# Reshaping a nanobody against an LprI-like domain

The target is the lysozyme inhibitor LprI-like N-terminal domain-containing protein of Agrobacterium bohemicum, possibly just one domain of it: MMILALVCPAGAANAQGVCGDAANQRAINECYGTLYKQADSQLQATYDSLRKKLTPEAATRLRDAQRAWVAYKENWCALQSSTVENGSMYPSVLAQCLTQLTNEQLERLTYQNTCVEDVDCWPKR

The starting binder is a nanobody (VHH): EVQLQASGGGLVQAGGSLRLSCAASGRRAGRITRAWFRQAPGKEREFVTAIYVNTGVASYTDSVKGRFTISRDNAKNTVYLEMNSLKPEDTAVYYCATPRRPNPNLVPSVSQIAYWGQGTQVTVSS

Co-folded model of the target and the binder:
Amino acid sequence: MMILALVCPAGAANAQGVCGDAANQRAINECYGTLYKQADSQLQATYDSLRKKLTPEAATRLRDAQRAWVAYKENWCALQSSTVENGSMYPSVLAQCLTQLTNEQLERLTYQNTCVEDVDCWPKR
Amino acid sequence: EVQLQASGGGLVQAGGSLRLSCAASGRRAGRITRAWFRQAPGKEREFVTAIYVNTGVASYTDSVKGRFTISRDNAKNTVYLEMNSLKPEDTAVYYCATPRRPNPNLVPSVSQIAYWGQGTQVTVSS
Repeated sequence: MMILALVCPAGAANAQGVCGDAANQRAINECYGTLYKQADSQLQATYDSLRKKLTPEAATRLRDAQRAWVAYKENWCALQSSTVENGSMYPSVLAQCLTQLTNEQLERLTYQNTCVEDVDCWPKR
Repeated sequence: EVQLQASGGGLVQAGGSLRLSCAASGRRAGRITRAWFRQAPGKEREFVTAIYVNTGVASYTDSVKGRFTISRDNAKNTVYLEMNSLKPEDTAVYYCATPRRPNPNLVPSVSQIAYWGQGTQVTVSS
């Protein structure tokens, strides 16, 4: 599996962004947009894999929960980015919000996708 | 709840290579973002590299770009740090670490680390 070279420079500074060393705001927006696309793609893959493992009832509940979560994510990030909505920073602020929420959901689904013999595991076929 | 086991350090000549390993065990080990930090004598721990295990996205401090590569083996819950073209300045104790609440938009800092492994010594002679 080839991992695309995402040029996200790193520094040992407080709260430094992974895209902070990009040359200009357009490059910052593209870098954070790419992070979001990668997180979203992995969430879809994990969701698809998990649904196949779950009992039909649990898979239906997951589908409904995921639809509600998508609506929540979109509305929340629209609110969080609203102060810069008409500025050049808007795409990066939006993408960062979307990425953070998506990574949190991905961690939840990844746990369940690899969960075995634990009281917290969702019902599986 | 997570234990991190780092290994693979050693003594190597400048220009040489080493591979470090960081195996995670314990509940939720397979969902943990992993980072490498290092501490040279008389200096503070500094960020070297991290991989966000769920996305595969990696980041590196500038001084190691092009020489170090982080990777993961999902089946073993292990990350590797391939260190090539080693310099005396890379001499340090290397620590595997995992943040308490990883934020994929930010470079991990020492204050965000929840779990540290024991260090493994890397010594690069000139």

The target site is largely helical, with Tyr32 to Gln42 forming one part and Gln96 to Thr114 another. It also takes in loops around Val18 and Asp118. Numbering is sequential along each chain and follows no antibody scheme.

All structures and changes in binding here come from computation, not experiment. Each step makes substitutions in the template, the best design so far, and is judged against it.

## 1. V107L

Binder Val107, in CDR3, rests against target Val18 and forms a main-chain hydrogen bond with target Gln16. With leucine here, predicted affinity rises, and the variant becomes the template.

Leu107 keeps both interactions and also leans on Gln16, although binder Arg28 loses contact with target Tyr111. The longer side chain probably covers more of the target loop without disturbing the backbone pairing.

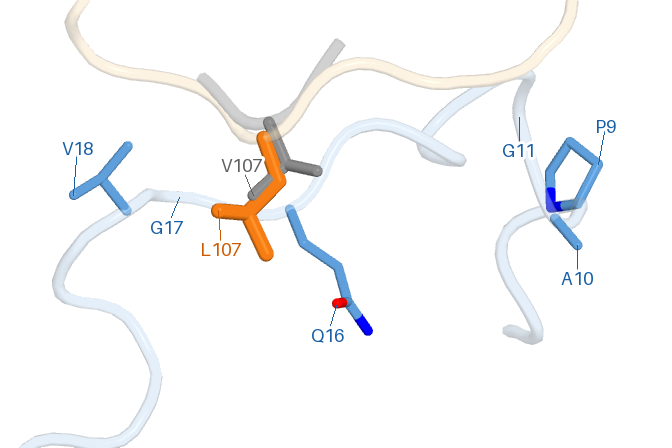
V107L near target Gln16, Gly17 and Val18, with the old side chain in gray, the new one in orange and target residues in blue. Only one of the repeated predictions is pictured each time, with dashes for its possible hydrogen bonds; the description keeps to bonds found in a majority of the models.

## 2. N54L + L106I

Binder Asn54, in CDR2, touches target Leu106, while the binder's own Leu106, in CDR3, touches target Ala15. The double substitution comes out ahead in the prediction, and both changes are carried forward.

Leu54 spreads across target Leu106, Glu107 and Thr110, whereas Ile106 only grazes the target's Gln16 to Val18 stretch. Binder Arg28 gains a salt bridge with target Glu107. This step alone cannot show which substitution is responsible.

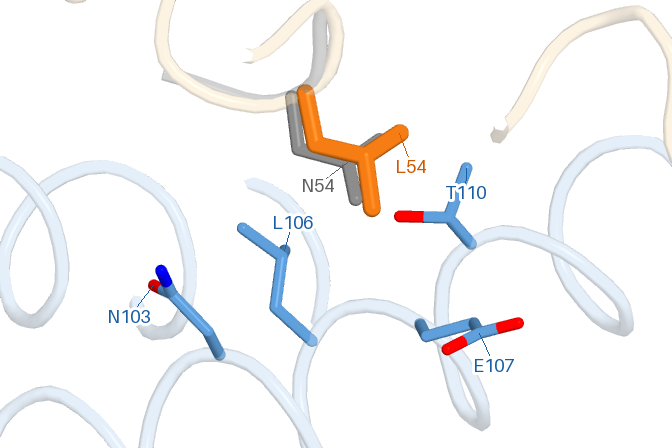
N54L beside target Asn103, Leu106, Glu107 and Thr110.

## 3. Y52T

Binder Tyr52, in CDR2, lies against target Asn103. Threonine in its place ranks far worse, so tyrosine stays.

The variant cannot be placed reliably on the target, leaving no new contacts to read. The large aromatic ring may fill space or brace the binding loops in a way that a small threonine cannot.

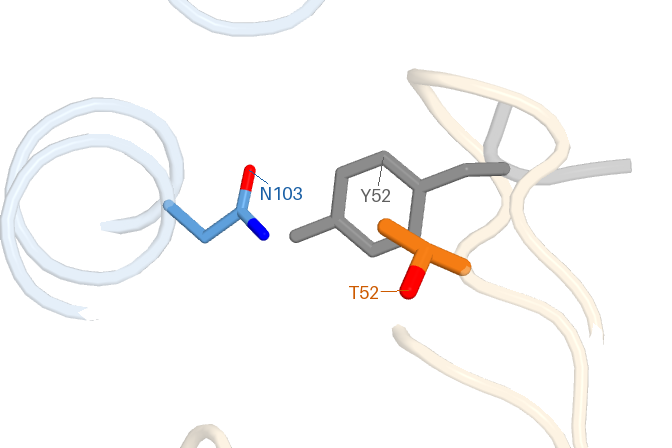
Y52T next to target Asn103.

## 4. T55I

Binder Thr55, in CDR2, only brushes target Ala39, Asn103 and Leu106. The modelled interaction gets stronger with isoleucine, which joins the template.

Ile55 settles against target Ala39, and its backbone hydrogen-bonds to target Gln38. Binder Asn105 also gains contact with target Thr99. Isoleucine keeps threonine's branched shape but is larger and nonpolar, which likely suits the small hydrophobic surface of Ala39.

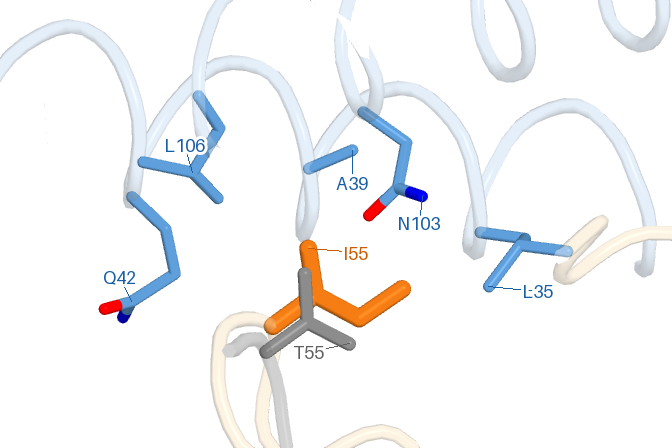
T55I among target Leu35, Ala39, Gln42, Asn103 and Leu106.

## 5. N105L

Binder Asn105, in CDR3, nestles against target Tyr32, Gln96 and Thr99. Its backbone hydrogen-bonds to target Val18 and Tyr32, and its side chain to the backbone of target Gln96. Leucine comes out far behind in the prediction and is dropped.

No dependable binding geometry emerges. Leucine resembles asparagine in outline but has no amide, so losing the side-chain bond to Gln96 is a plausible cause.

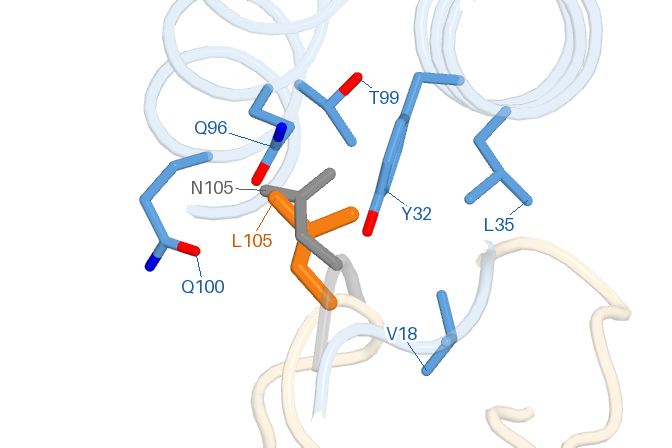
N105L surrounded by target Val18, Tyr32, Gln96 and Thr99.

## 6. R27E

Binder Arg27, in CDR1, forms a salt bridge with target Asp118. Reversing its charge with glutamate leaves predicted affinity about level, and the template keeps arginine.

Glu27 makes no consistent contact with the target. The salt bridge thus seems to contribute little, as is common for ion pairs exposed to water.

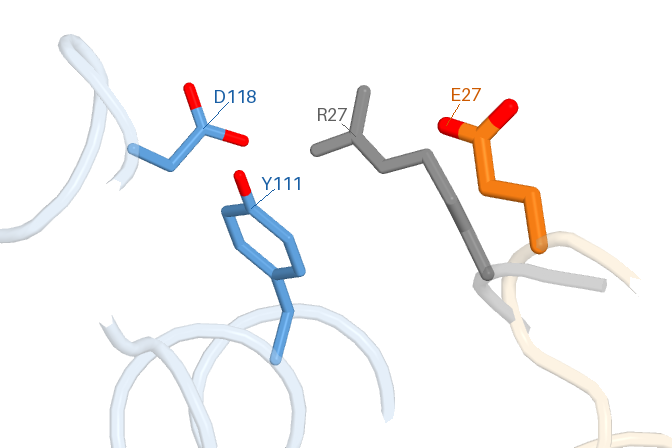
R27E near target Tyr111 and Asp118.

## 7. G56Y

Binder Gly56, in CDR2, makes only glancing contact with target Gln38. Tyrosine here ranks worse and is not kept.

Tyr56 reaches target Gln42, but in CDR3, Arg101 loses its salt bridge to target Glu104 and Asn103 loses contact with target Gln100. The added side chain may nudge the binder out of position, costing more than the new contact earns.

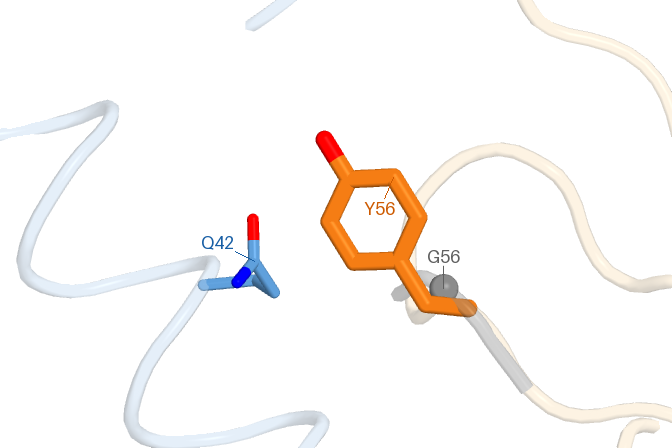
G56Y beside target Gln42.

## 8. N103D

Binder Asn103, in CDR3, sits against target Gln100. With aspartate the design ranks about the same, so the template is unchanged.

Asp103 makes the same contact. The two side chains are nearly identical in shape, and this spot appears indifferent to the added negative charge.

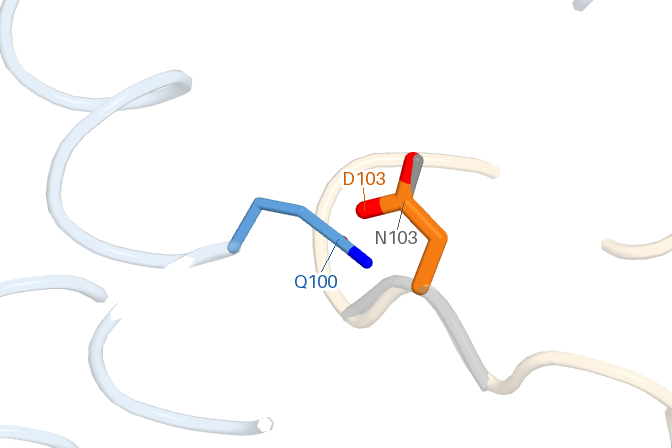
N103D next to target Gln100.

## 9. I106V

In the template's model, binder Ile106 touches target Ala15. Shortening it to valine makes no clear difference to the modelled interaction, and isoleucine remains.

Val106 merely skims target Gln16, Gly17 and Val18. Contact with Ala15 therefore looks dispensable, and either branched residue seems to serve.

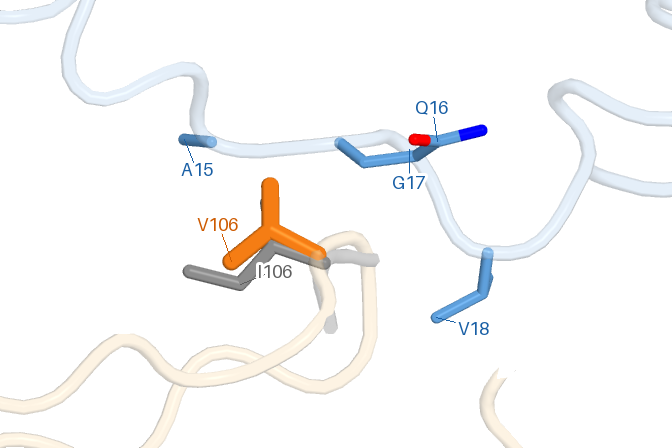
I106V alongside target Ala15, Gln16, Gly17 and Val18.

## 10. I55S

Binder Ile55 rests on target Ala39, with its backbone bonded to target Gln38. Predicted affinity falls steeply with serine, and the variant is set aside.

Ser55 still touches Ala39, but the Gln38 bond is gone. Binder Tyr52 gains contact with target Asn103, while the Arg27 salt bridge and Asn105's contact with target Thr99 disappear. Together with step 4, this suggests that position 55 needs nonpolar bulk, which serine lacks even more than threonine does.

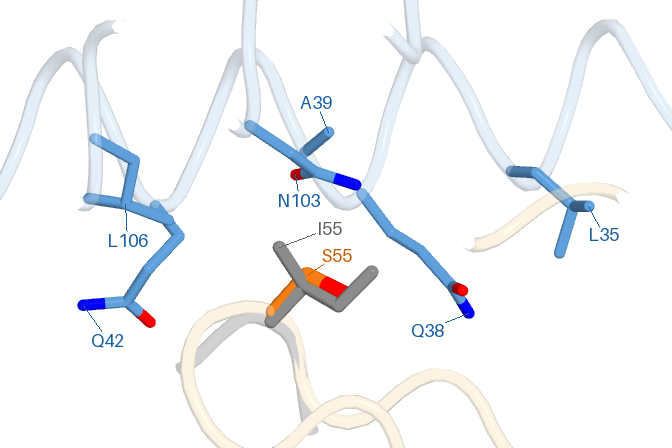
I55S among target Leu35, Gln38, Ala39 and Gln42.

## 11. P102L

Binder Pro102, in CDR3, has only slight contact with target Asn103 and Glu107. The leucine variant ranks far worse, so proline is retained.

The prediction finds no trustworthy placement for it. The proline's sparse contacts do not explain so large a loss. Its ring restricts the backbone, however, and may hold CDR3 in the shape that presents Pro104 and Asn105 to the target.

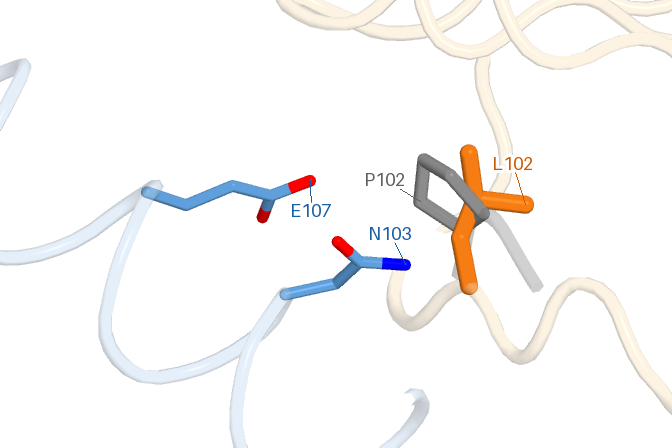
P102L near target Asn103 and Glu107.

## 12. N105Q

Binder Asn105 hydrogen-bonds to target Val18, Tyr32 and Gln96 and also touches Thr99. Glutamine carries the same amide on a chain one carbon longer. The modelled interaction gets much weaker, and asparagine stays.

Gln105 preserves the bonds to Val18 and Gln96 but loses Tyr32, and the binder shifts on the target. In CDR2, Leu54 leaves target Leu106 and Ile55 leaves target Ala39, each finding other contacts. Read with step 5, the position seems to require both an amide and asparagine's short reach.

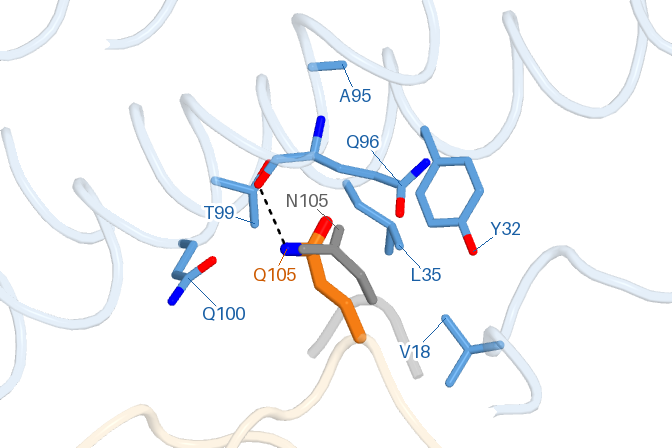
N105Q surrounded by target Val18, Tyr32, Gln96 and Thr99.

## 13. S59R

Binder Ser59, in CDR2, touches target Val18. Arginine comes out behind in the prediction and is not adopted.

Arg59 also touches Val18, but binder Asn105 loses its backbone hydrogen bond to target Tyr32. A long, charged side chain may fit poorly beside this nonpolar residue and unsettle the neighbouring CDR3 contacts.

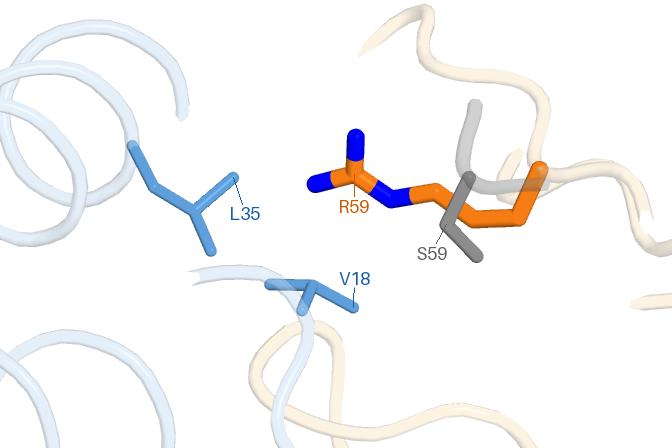
S59R near target Val18 and Leu35.

## 14. G56V

Binder Gly56 lies just within reach of target Gln38. With valine, predicted affinity falls, and the template keeps glycine.

Like tyrosine before it, Val56 meets target Gln42 while binder Arg101 loses its salt bridge with target Glu104. Since two quite different side chains have similar effects, the loop probably depends on glycine's small size or backbone freedom.

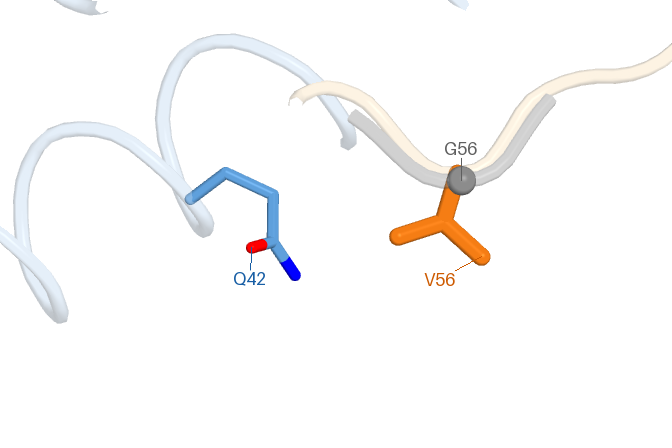
G56V beside target Gln42.

## 15. L54N

Binder Leu54 lies across target Leu106, Glu107 and Thr110. Restoring the original asparagine ranks better, and this variant becomes the template.

Asn54 still touches Leu106 and Thr110, and target Glu107 now hydrogen-bonds to binder Thr33. Binder Tyr52 gains contact with target Val18, and Ile55 with target Gln38. Among the losses are binder Asn105's bond to Val18 and its contact with target Thr99.

The polar residue may leave Glu107 freer to find a partner. The result also hints that L106I supplied the gain in step 2, although position 55 has changed since then.

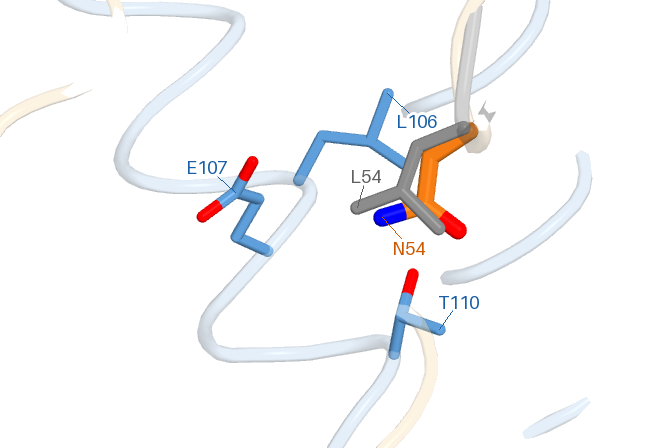
L54N beside target Leu106, Glu107 and Thr110.

## 16. R27H + L107R

Binder Arg27 now forms salt bridges with target Asp118 and Asp120, and binder Leu107 rests on target Gly17. Replacing both makes the modelled interaction far weaker, so neither substitution is kept.

His27 scarcely reaches target Tyr111 and Asp118, while Arg107 lies against target Gln16 and Gly17. The binder moves, losing the bond from Thr33 to target Glu107 and Tyr52's contact with target Val18. Position 27 tolerated glutamate in an earlier template, which casts suspicion on Arg107, but the two changes are not tested separately.

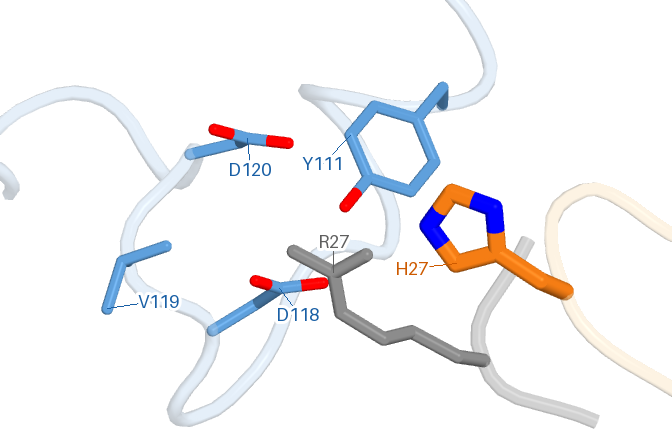
R27H near target Tyr111, Asp118, Val119 and Asp120.

## 17. S59P

Binder Ser59 contacts target Gly17 and Val18 in the current template. Proline ranks worse, and serine stays.

Pro59 keeps only Val18. Binder Tyr52 and Val57 lose their hold on that residue, and its backbone pairs with binder Asn105 instead of Pro104. Binder Leu107 regains its bond to target Gln16, yet the rearrangement does not pay. As with arginine, replacing the small serine seems to disturb how the target loop is held.

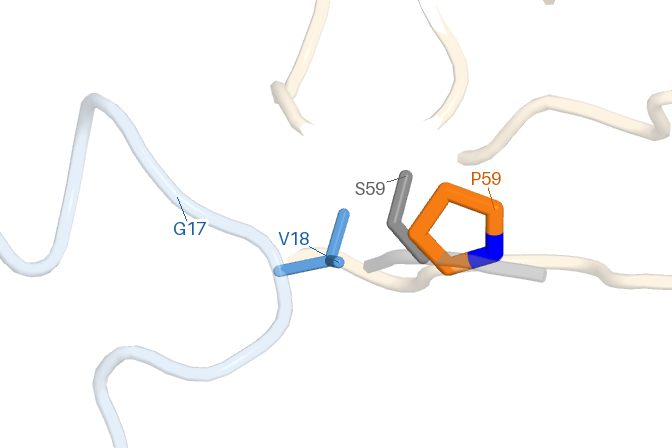
S59P next to target Gly17 and Val18.

## 18. I55S + I106Y

Binder Ile55 touches target Gln38, Ala39 and Asn103, while binder Ile106 only grazes target Gln16 and Gly17. This pair of substitutions comes out far behind in the prediction and is discarded.

Ser55 now meets target Gln42, and Tyr106 lies against target Ala15 and Gly17. The binder is displaced, and Thr33 loses its bond to target Glu107. Serine alone was very costly in step 10 and could account for this result, so the effect of tyrosine remains unknown.

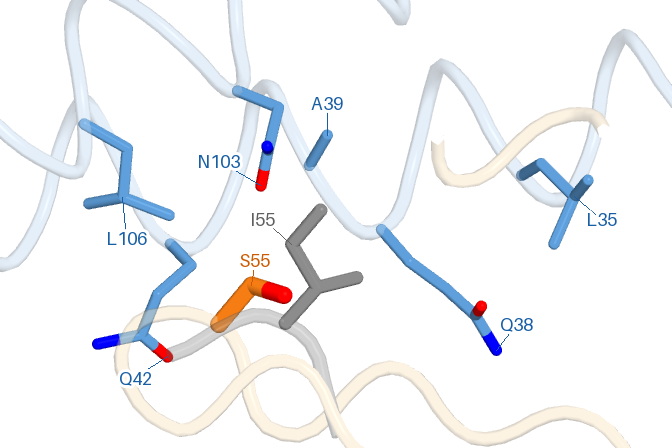
I55S among target Gln38, Ala39, Gln42 and Asn103.

## The resulting design

The best design overall is the template from step 15: EVQLQASGGGLVQAGGSLRLSCAASGRRAGRITRAWFRQAPGKEREFVTAIYVNIGVASYTDSVKGRFTISRDNAKNTVYLEMNSLKPEDTAVYYCATPRRPNPNILPSVSQIAYWGQGTQVTVSS

It differs from the start by T55I + L106I + V107L and ranks far better, with a confidently predicted interface.

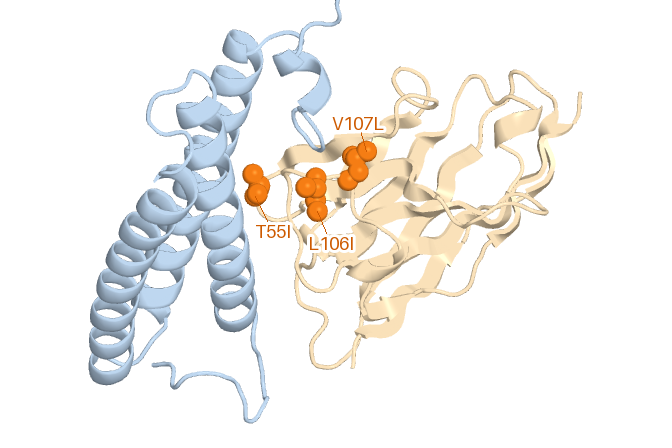
The whole final complex, with the target in pale blue, the binder in pale orange and the side chains that differ from the start as orange spheres.

## What this target wants from a binder

The predictions favor an interface carried by CDR2 and CDR3. In CDR3, they call for Asn105, whose short amide reaches the backbone of target Gln96 beside Tyr32, and for Pro102, which probably shapes the loop. Leucine is preferred to valine at binder position 107, against the target loop around Gly17. Isoleucine or valine serves at binder position 106.

In CDR2, they favor a bulky nonpolar residue at position 55 against target Ala39, the aromatic Tyr52 and small Ser59 near target Val18, and glycine at 56. Polar asparagine fares better than leucine at 54, near target Glu107.

There is more latitude at binder position 27, where the salt bridge appears to add little, and at binder position 103, which accepts aspartate. The predictions argue against shrinking binder residues 52 or 55, adding a side chain at 56, putting arginine or proline at 59, replacing Pro102, and lengthening Asn105 or removing its amide.